Engineer: The target is a twin-arginine translocation signal domain-containing protein from an Actinomycetes bacterium: MDRRTFLRKAGLGSVAVASAPGVLGALAMPAWADDEDEHRFRFVTVSSAGTIDSVTHLLIMNGNGRFGGSGIEGFGTWAHVNGADPNPATNLLASGRWRTLSLVSFTSIGTYAEVLEAGVLEARIFLRRLRPTRGSFEGTLKVVCNIGPGGLSTGQAEGVTVTIDGAPVGPFAPLSPALGLTIFIPPIGD

The starting binder is an 88-residue miniprotein: DEKEEYIRLVILKLKDYAENEGSKSVKLKKSQLFAILLLIFLPGPEPPSFESLLEEGKDYFKYKKLPDGSYTVTMSVGDEEVIIEVIN

Predicted starting complex, target first:
């Protein structure tokens, strides 16, 4: 079963997964590749802006990146789908790519097993729509990772929140229960 | 290697989900597990199958087929382990 077929059977668009950031990640390794004080993030998530006029607005999103000090470098893909439409041939409303513009904040509440970090990341992002037509948008990304063992809870819902500036639909907020996974990786320390 | 690192991170995160439900295992649909495998392996331009991703991680995964046709996948790296009950 290929990736596109898998996502259609799950009622999710295949575009979000097909744009894996591996190649772009290699090209985006400037000064941060030499800084062992960086945090890293990775996620695959589904978020919702609710149902409006019989359309259930879902955002399927993946991301990979790193951040530290006052900088961030991250990217991925997104797909806006109608969750009320079970037909994968018609449920894709829009899709494209995204990247970070700037780090707004990161609040760490601690680490687990020295390799996972709980916290809240906020960044300004650029979204490029590739389907159905080309467009460019800016917005805000929030990524939340909780780790229950050890009491590492941010008090916020696990997942990804996206607000698109000036859009009639949004914010897209995490599902409850969460669908997908968010990971922060703390810096490699002494 | 990066593959092993991400498998370990996924194990720890999934153990957290299981503990929040008072369980020793996590129940995932096949589609959810497939998404997690894609997150771990970040495949190249050729679209992978679910089976190919399981094979890519074969040194870290153990499978147990159940009589009702369902199965479990156990992910292990070093001393860390999580059992995934694969549901519809």
């Amino acid at each position: 079963m290929d990736r596109r077929t898998f996502l259609r059977k799950a009622g999710l668009g295949s575009v979000a997964v097909a744009s894996a950031p591996g190649v772009l990640g290699a090209l985006a390794m400037p000064a941060w590749a030499d800084d062992e004080d960086e945090h890293r993030f990775r996620f695959v998530t589904v978020s919702s802006a609710g149902t409006i006029d019989s359309v259930t607005h879902l955002l399927i999103m993946n991301g990979n990146g790193r951040f530290g000090g006052s900088g961030i470098e991250g990217f991925g893909t997104w797909a806006h789908v109608n969750g009320a439409d079970p037909n994968p041939a018609t449920n894709l409303l829009a899709s494209g790519r995204w990247r970070t513009l700037s780090l707004v904040s990161f609040t760490s509440i601690g680490t687990y097993a020295e390799v996972l970090e709980a916290g809240v990341l906020e960044a300004r992002i650029f979204l490029r729509r590739l389907r159905p037509t080309r467009g460019s948008f800016e917005g805000t990304l929030k990524v939340v990772c909780n780790i229950g063992p050890g009491g590492l809870s941010t008090g916020q819902a696990e997942g990804v929140t996206v607000t698109i500036d000036g859009a009639p639909v949004g914010p897209f907020a995490p599902l409850s229960p969460a669908l997908g996974l968010t990971i922060f990786i703390p810096p490699i320390g002494d | 290697d990066e593959k092993e690192e991400y498998i370990r991170l996924v194990i720890l995160k999934l153990k957290d989900y299981a503990e929040n439900e008072g369980s020793k295992s996590v129940k995932l649909k096949k589609s959810q597990l497939f998404a997690i495998l894609l997150l771990i392996f970040l495949p190249g331009p050729e679209p992978p199958s679910f089976e190919s991703l399981l094979e890519e991680g074969k040194d870290y995964f153990k499978y147990k087929k159940l009589p009702d046709g369902s199965y479990t996948v156990t992910m292990s790296v070093g001393d860390e382990e999580v059992i995934i009950e694969v549901i519809n």

Where do they meet?

Analyst: The binder's first helix lies across target V115, L116, I147, L181, I183 and I185, with salt bridges to R40, R42 and E158. Its second helix reaches target R42 to V44 and L179. Every structure and outcome here is computed, and none comes from an assay.

Engineer: Take L9M. Binder L9, in the first helix, rests against target V115, L116, I183 and I185. Which is predicted to bind more tightly, this candidate or the starting reference?

Analyst: Neither; they look equivalent, so leucine stays. The pose shifts, but methionine reaches the same four residues, probably because it is similarly sized and hydrophobic.

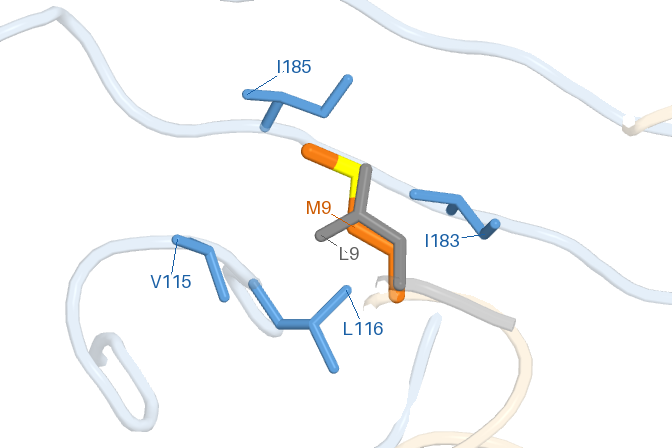
L9M beside target V115, L116, I183 and I185, with the old side chain gray, the new one orange and target residues blue. Only one of the repeated predictions is pictured each time, with dashes for its possible hydrogen bonds; the description keeps to bonds found in a majority of the models.

Engineer: Binder F34, in the second helix, has no consistent target contact. Does F34L do anything to predicted binding?

Analyst: Yes, it weakens it, and the candidate cannot be placed reliably. Contacts don't explain this; the ring may support the binder's own fold.

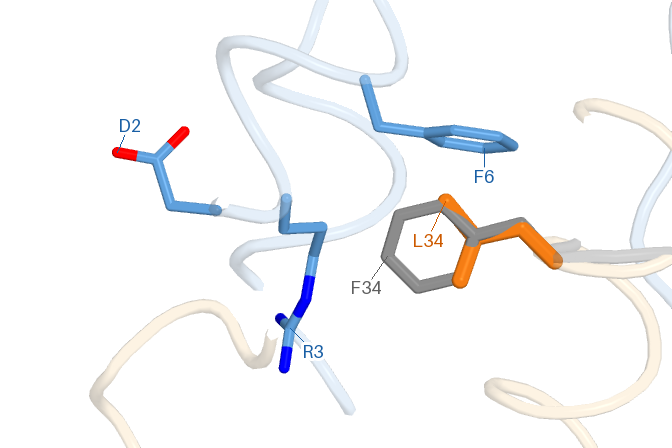
F34L, overlaid on the earlier pose, near target D2, R3 and F6.

Engineer: Binder D16 touches target I147 and P149 and hydrogen-bonds to the G148 backbone. Does D16N tighten or loosen the modelled complex?

Analyst: It tightens it greatly and becomes the reference. In the shifted pose, N16 touches only target I147, which binder K13 now also reaches. Since N16 makes fewer contacts, the benefit may come from removing a negative charge beside a largely nonpolar loop.

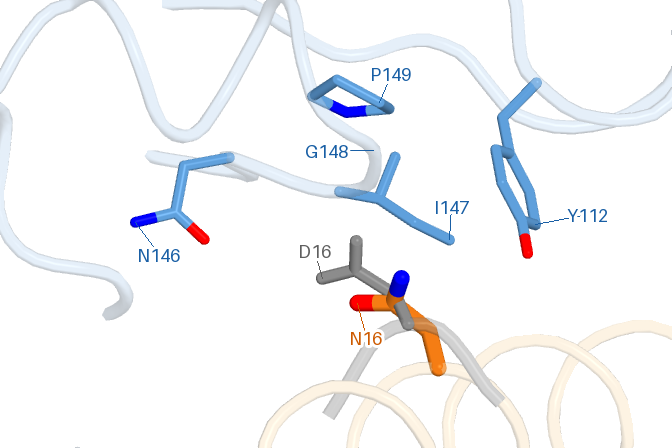
D16N with target Y112 and N146 to P149.

Engineer: Binder V10 now leans on target L181. Between V10M and the reference, which has the stronger predicted binding?

Analyst: The reference, by a wide margin. The candidate has no dependable pose, so I can only suggest that methionine is too long for the space.

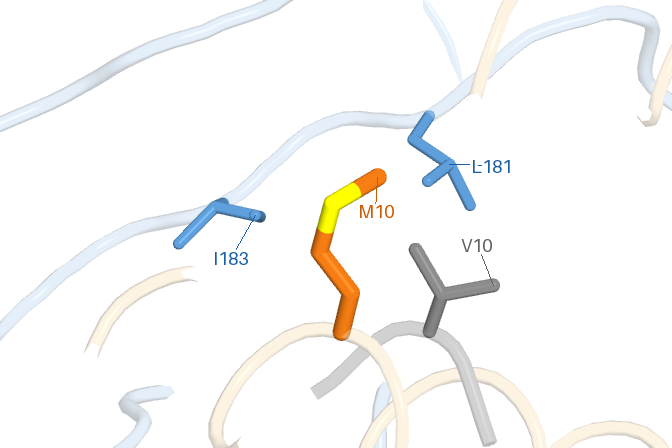
V10M near target L181 and I183.

Engineer: Back to binder L9, on its hydrophobic patch. Is L9Q expected to affect binding?

Analyst: Yes, it weakens it severely. Glutamine hydrogen-bonds to the target V115 backbone but loses I183, and the salt bridges from binder E2 and E5 disappear. With methionine tolerated, the likely problem is putting a polar amide on a greasy surface.

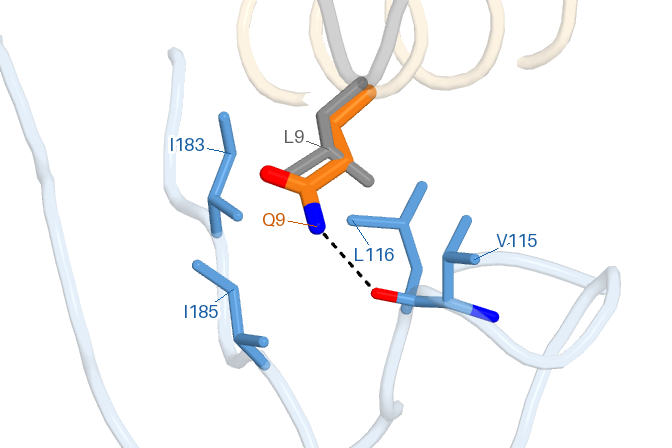
L9Q against target V115, L116, I183 and I185.

Engineer: Binder P48 sits in a loop with no lasting target contact. In the model, does P48Y tighten or loosen the complex?

Analyst: It tightens it, and the mutation is kept. Y48 hydrogen-bonds to the backbone of target L7 and R8 and lies against R8. As the pose moves, binder L38 gains target L7 and binder N16 gains target Y112. Tyrosine seems to extend the interface toward the target's N-terminal region.

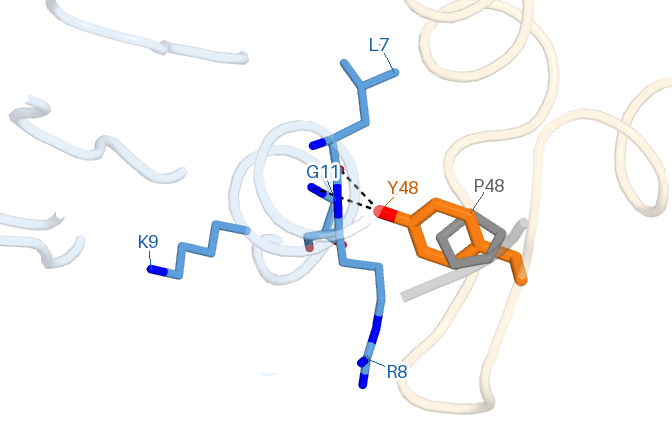
P48Y near target L7, R8, K9 and G11, with the old binder overlaid on the new pose.

Engineer: Binder E5 forms a salt bridge with target R40. Compare E5Q with the reference: which should bind more tightly in the model?

Analyst: The reference, by far. Glutamine holds no stable target contact, and the pose shifts. The two side chains have nearly the same shape, which points to the charge as what matters.

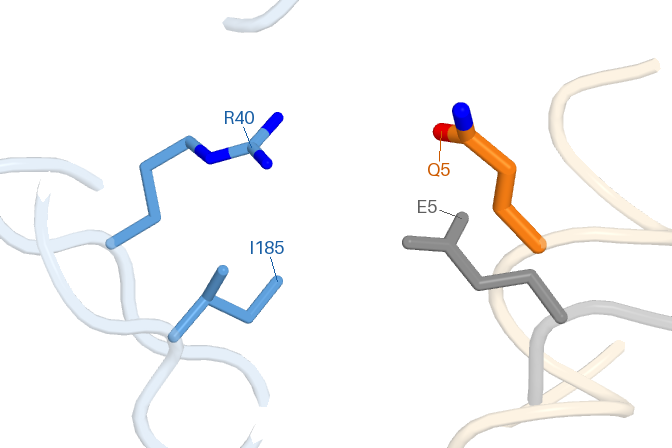
E5Q with target R40 and I185.

Engineer: Binder L39, in the second helix, makes a backbone hydrogen bond to target R42 and touches R42, F43, V44, L181 and I183. Does L39D change predicted binding?

Analyst: Yes, it weakens it. Aspartate keeps the hydrogen bond and adds a salt bridge to target R42, but gives up F43, L181 and I183, while binder E2 loses its own bridge to R42. The new charge pair apparently cannot repay the lost hydrophobic burial.

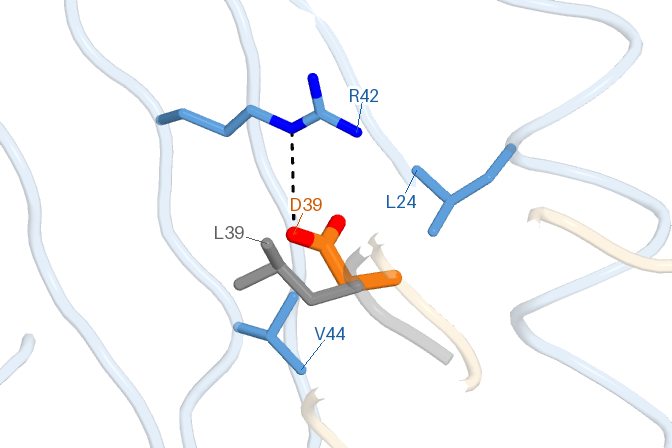
L39D near target L24, R42 and V44, with the old binder placed on the new pose.

Engineer: Binder S31 hydrogen-bonds to target R3. Does S31L make the computed complex tighter or looser?

Analyst: Tighter, so this is the new reference. Leucine trades that bond for contact with target A10 and L179, and in the adjusted pose binder Y48 reaches target A18. Covering nonpolar surface is plausibly worth more than serine's hydrogen bond.

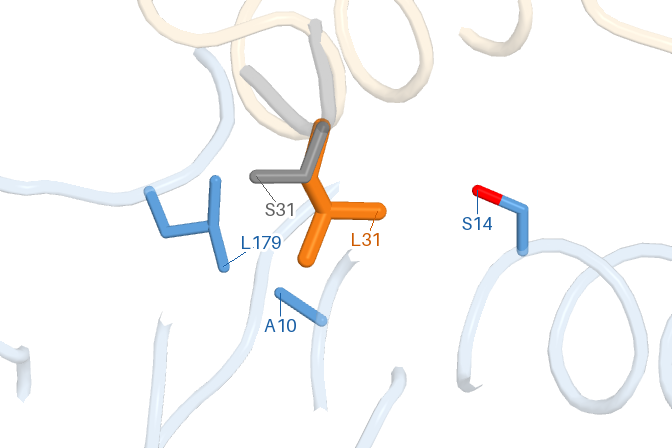
S31L with target A10, S14 and L179, the old binder superposed on the new pose.

Engineer: Binder A35 only grazes target V44 and G180. Which does the model favor, A35K or the reference?

Analyst: The reference. Lysine reaches target V44 and V46, but the pose moves and binder Y48 loses target A18. A charge probably sits poorly between those valines.

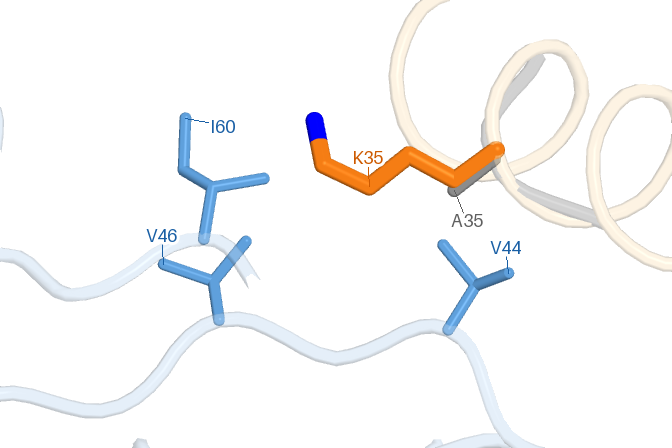
A35K near target V44, V46 and I60, with the old binder overlaid on the new pose.

Engineer: Binder L12 touches target A113. Does L12I have any predicted effect on binding?

Analyst: Not really, and leucine remains. Isoleucine meets target Y112 and L116 instead. Binder N16 gains a hydrogen bond to target Y112, while binder K30 comes close to the like-charged target R3. Gains and costs may cancel.

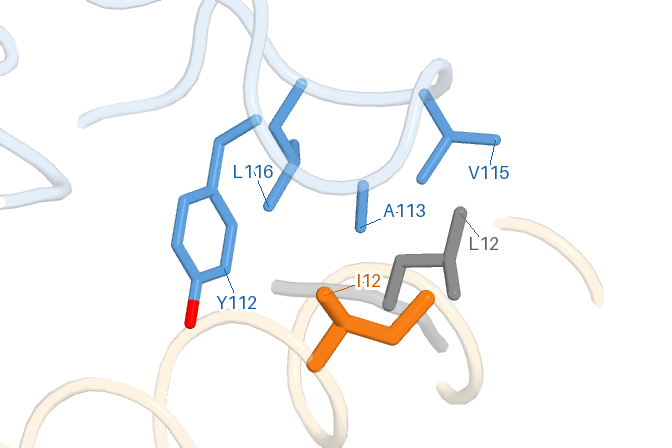
L12I among target Y112, A113, V115 and L116.

Engineer: Binder K13 lies along target I147 and L181, salt-bridges to E158 and hydrogen-bonds to the T182 backbone. Does K13E tighten or loosen the modelled complex?

Analyst: It loosens it sharply. Glutamate keeps only the contact with target L181 and puts a negative charge beside E158, so attraction presumably turns to repulsion. Binder Y17 also comes off target L181.

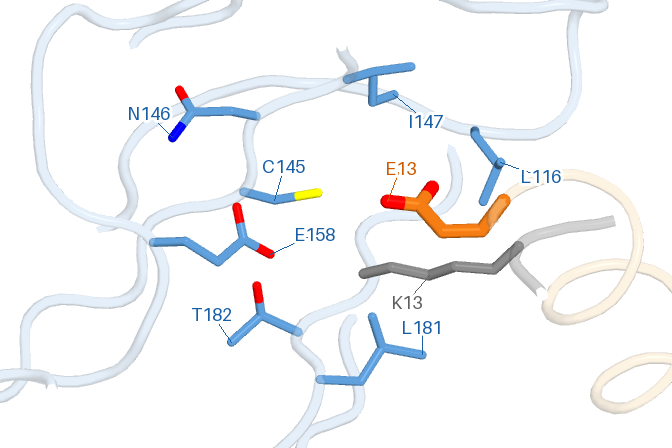
K13E with target I147, E158, L181 and T182.

Engineer: Now K13R, replacing the same lysine that pairs with target E158. Is the candidate or the reference predicted to bind more tightly?

Analyst: The reference, and the gap is large. Arginine keeps the salt bridge and adds target C145 and N146, but loses the T182 hydrogen bond. The pose shifts, and binder L9, L12 and L31 each lose a hydrophobic contact. Positive charge alone seems insufficient; the bulkier tip may not fit where lysine does.

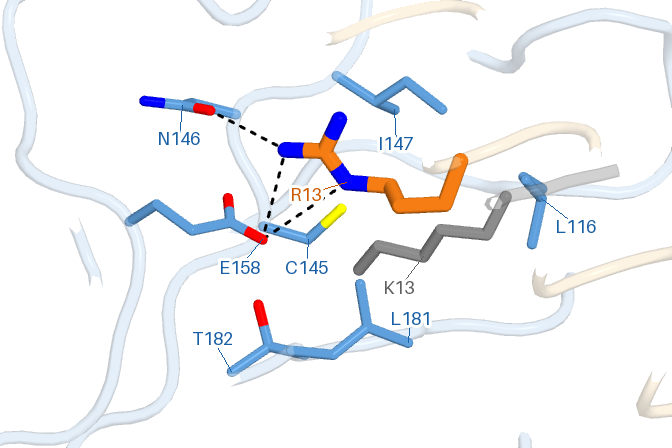
K13R with target C145, N146, I147, E158, L181 and T182.

Engineer: Binder L39 still spans target R42 to V44, L181 and I183. Does L39F do anything to computed binding?

Analyst: Yes, it strengthens it, and it is carried forward. Phenylalanine keeps all those contacts. In the new pose, binder I40 gains a backbone hydrogen bond to target R42, and binder L42 reaches target V44 and N62, though binder E2, Y6 and L9 each lose a contact. Given the aspartate result, this spot appears to favor hydrophobic bulk.

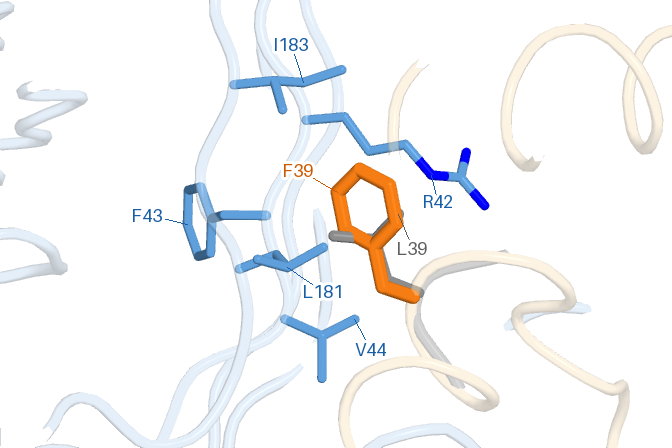
L39F against target R42, F43, V44, L181 and I183, with the old binder set on the new pose.

Engineer: Binder P47 is a loop residue with no persistent target contact. In the model, does P47N tighten or loosen the complex?

Analyst: Neither, so proline stays. Asparagine finds no steady partner either, which may be why it matters little. The backbone hydrogen bond to target R42 passes from binder I40 to L42, which loses some packing.

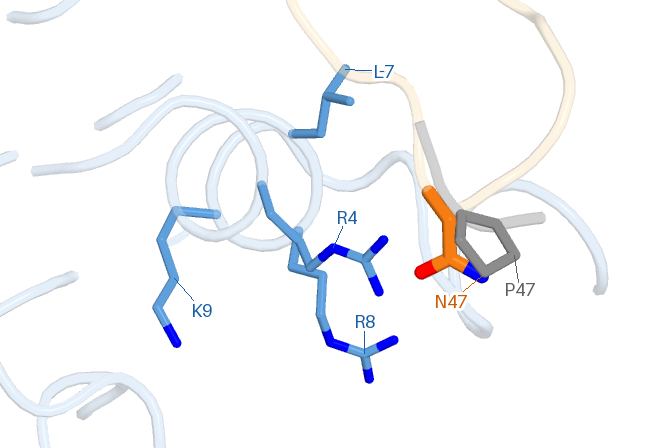
P47N near target R4, L7, R8 and K9.

Engineer: Binder N16 now touches target Y112 and I147 and hydrogen-bonds to the G148 backbone. Compare the reversion N16D with the reference: which has the tighter predicted binding?

Analyst: The reference does. Aspartate keeps those contacts, but the pose shifts: despite some gains elsewhere, binder V10 and Y17 leave target L181, and binder L12 leaves target A113. Both directions of this swap suggest that the loop prefers a neutral residue.

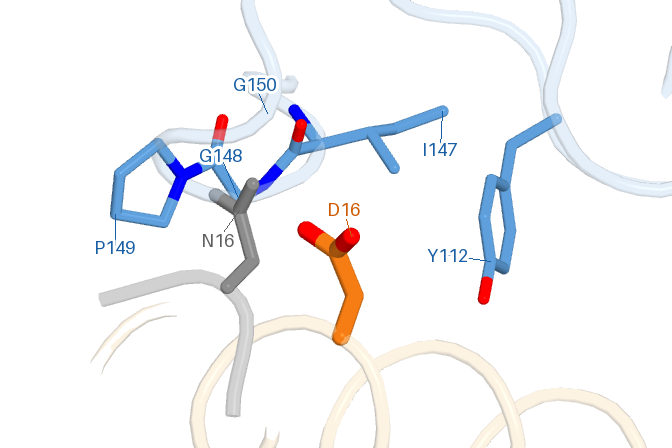
N16D with target Y112 and I147 to G150.

Engineer: Binder I36 rests against target L181. Is I36T expected to alter binding?

Analyst: Not really; the reference stands. Threonine still touches target L181, and binder Q32 gains a hydrogen bond to the target G180 backbone, while binder L42 loses some packing. A smaller branched side chain seems sufficient here.

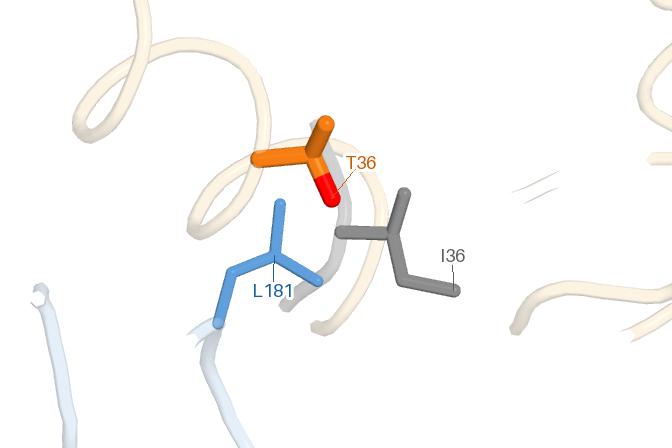
I36T beside target L181.

Engineer: Binder A35 lightly brushes target V44, L179 and G180. Does A35L tighten or loosen the predicted complex?

Analyst: Neither, and alanine is retained. Leucine contacts all three plus target V46, but binder L42 loses its packing against target R42 and V44. Alongside the lysine result, this suggests room for an uncharged side chain, with no net reward for filling it.

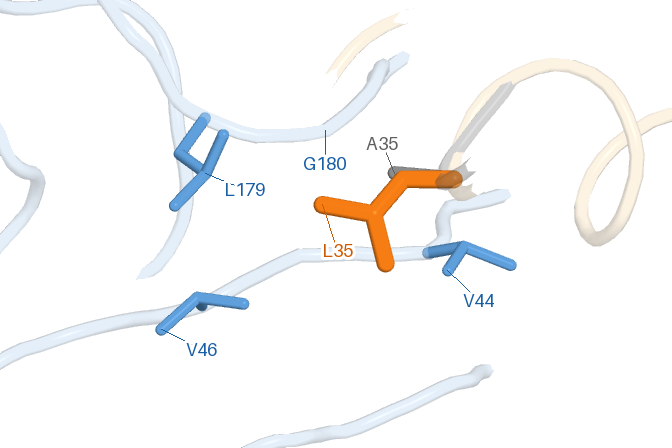
A35L with target V44, V46, L179 and G180, the old binder overlaid on the new pose.

Engineer: Which design comes out best overall?

Analyst: The one carrying D16N, S31L, L39F and P48Y. It is predicted to bind far better than the start, with a confidently modelled interface. Its sequence is: DEKEEYIRLVILKLKNYAENEGSKSVKLKKLQLFAILLFIFLPGPEPYSFESLLEEGKDYFKYKKLPDGSYTVTMSVGDEEVIIEVIN

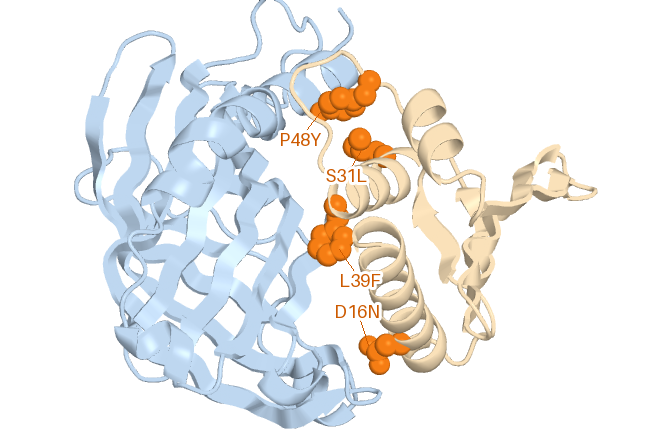
The final complex, with the target pale blue, the binder pale orange and the mutated side chains as orange spheres.

Engineer: So what does this target want from a binder?

Analyst: The predictions favor a hydrophobic center held by two specific charges. On the binder, that means leucine or methionine at 9 against target V115, L116 and I185, valine at 10 against L181, leucine at 31 against L179, and phenylalanine at 39 across R42 to V44, L181 and I183. The charges are binder E5, facing target R40, and binder K13, facing target E158.

They also favor neutral asparagine at binder position 16, keeping F34, and tyrosine at 48, although its direct contacts do not persist in the final model. Binder positions 12, 35, 36 and 47 tolerate some change. They disfavor glutamine at 5 or 9, methionine at 10, aspartate at 16 or 39, lysine at 35, and either glutamate or arginine at 13.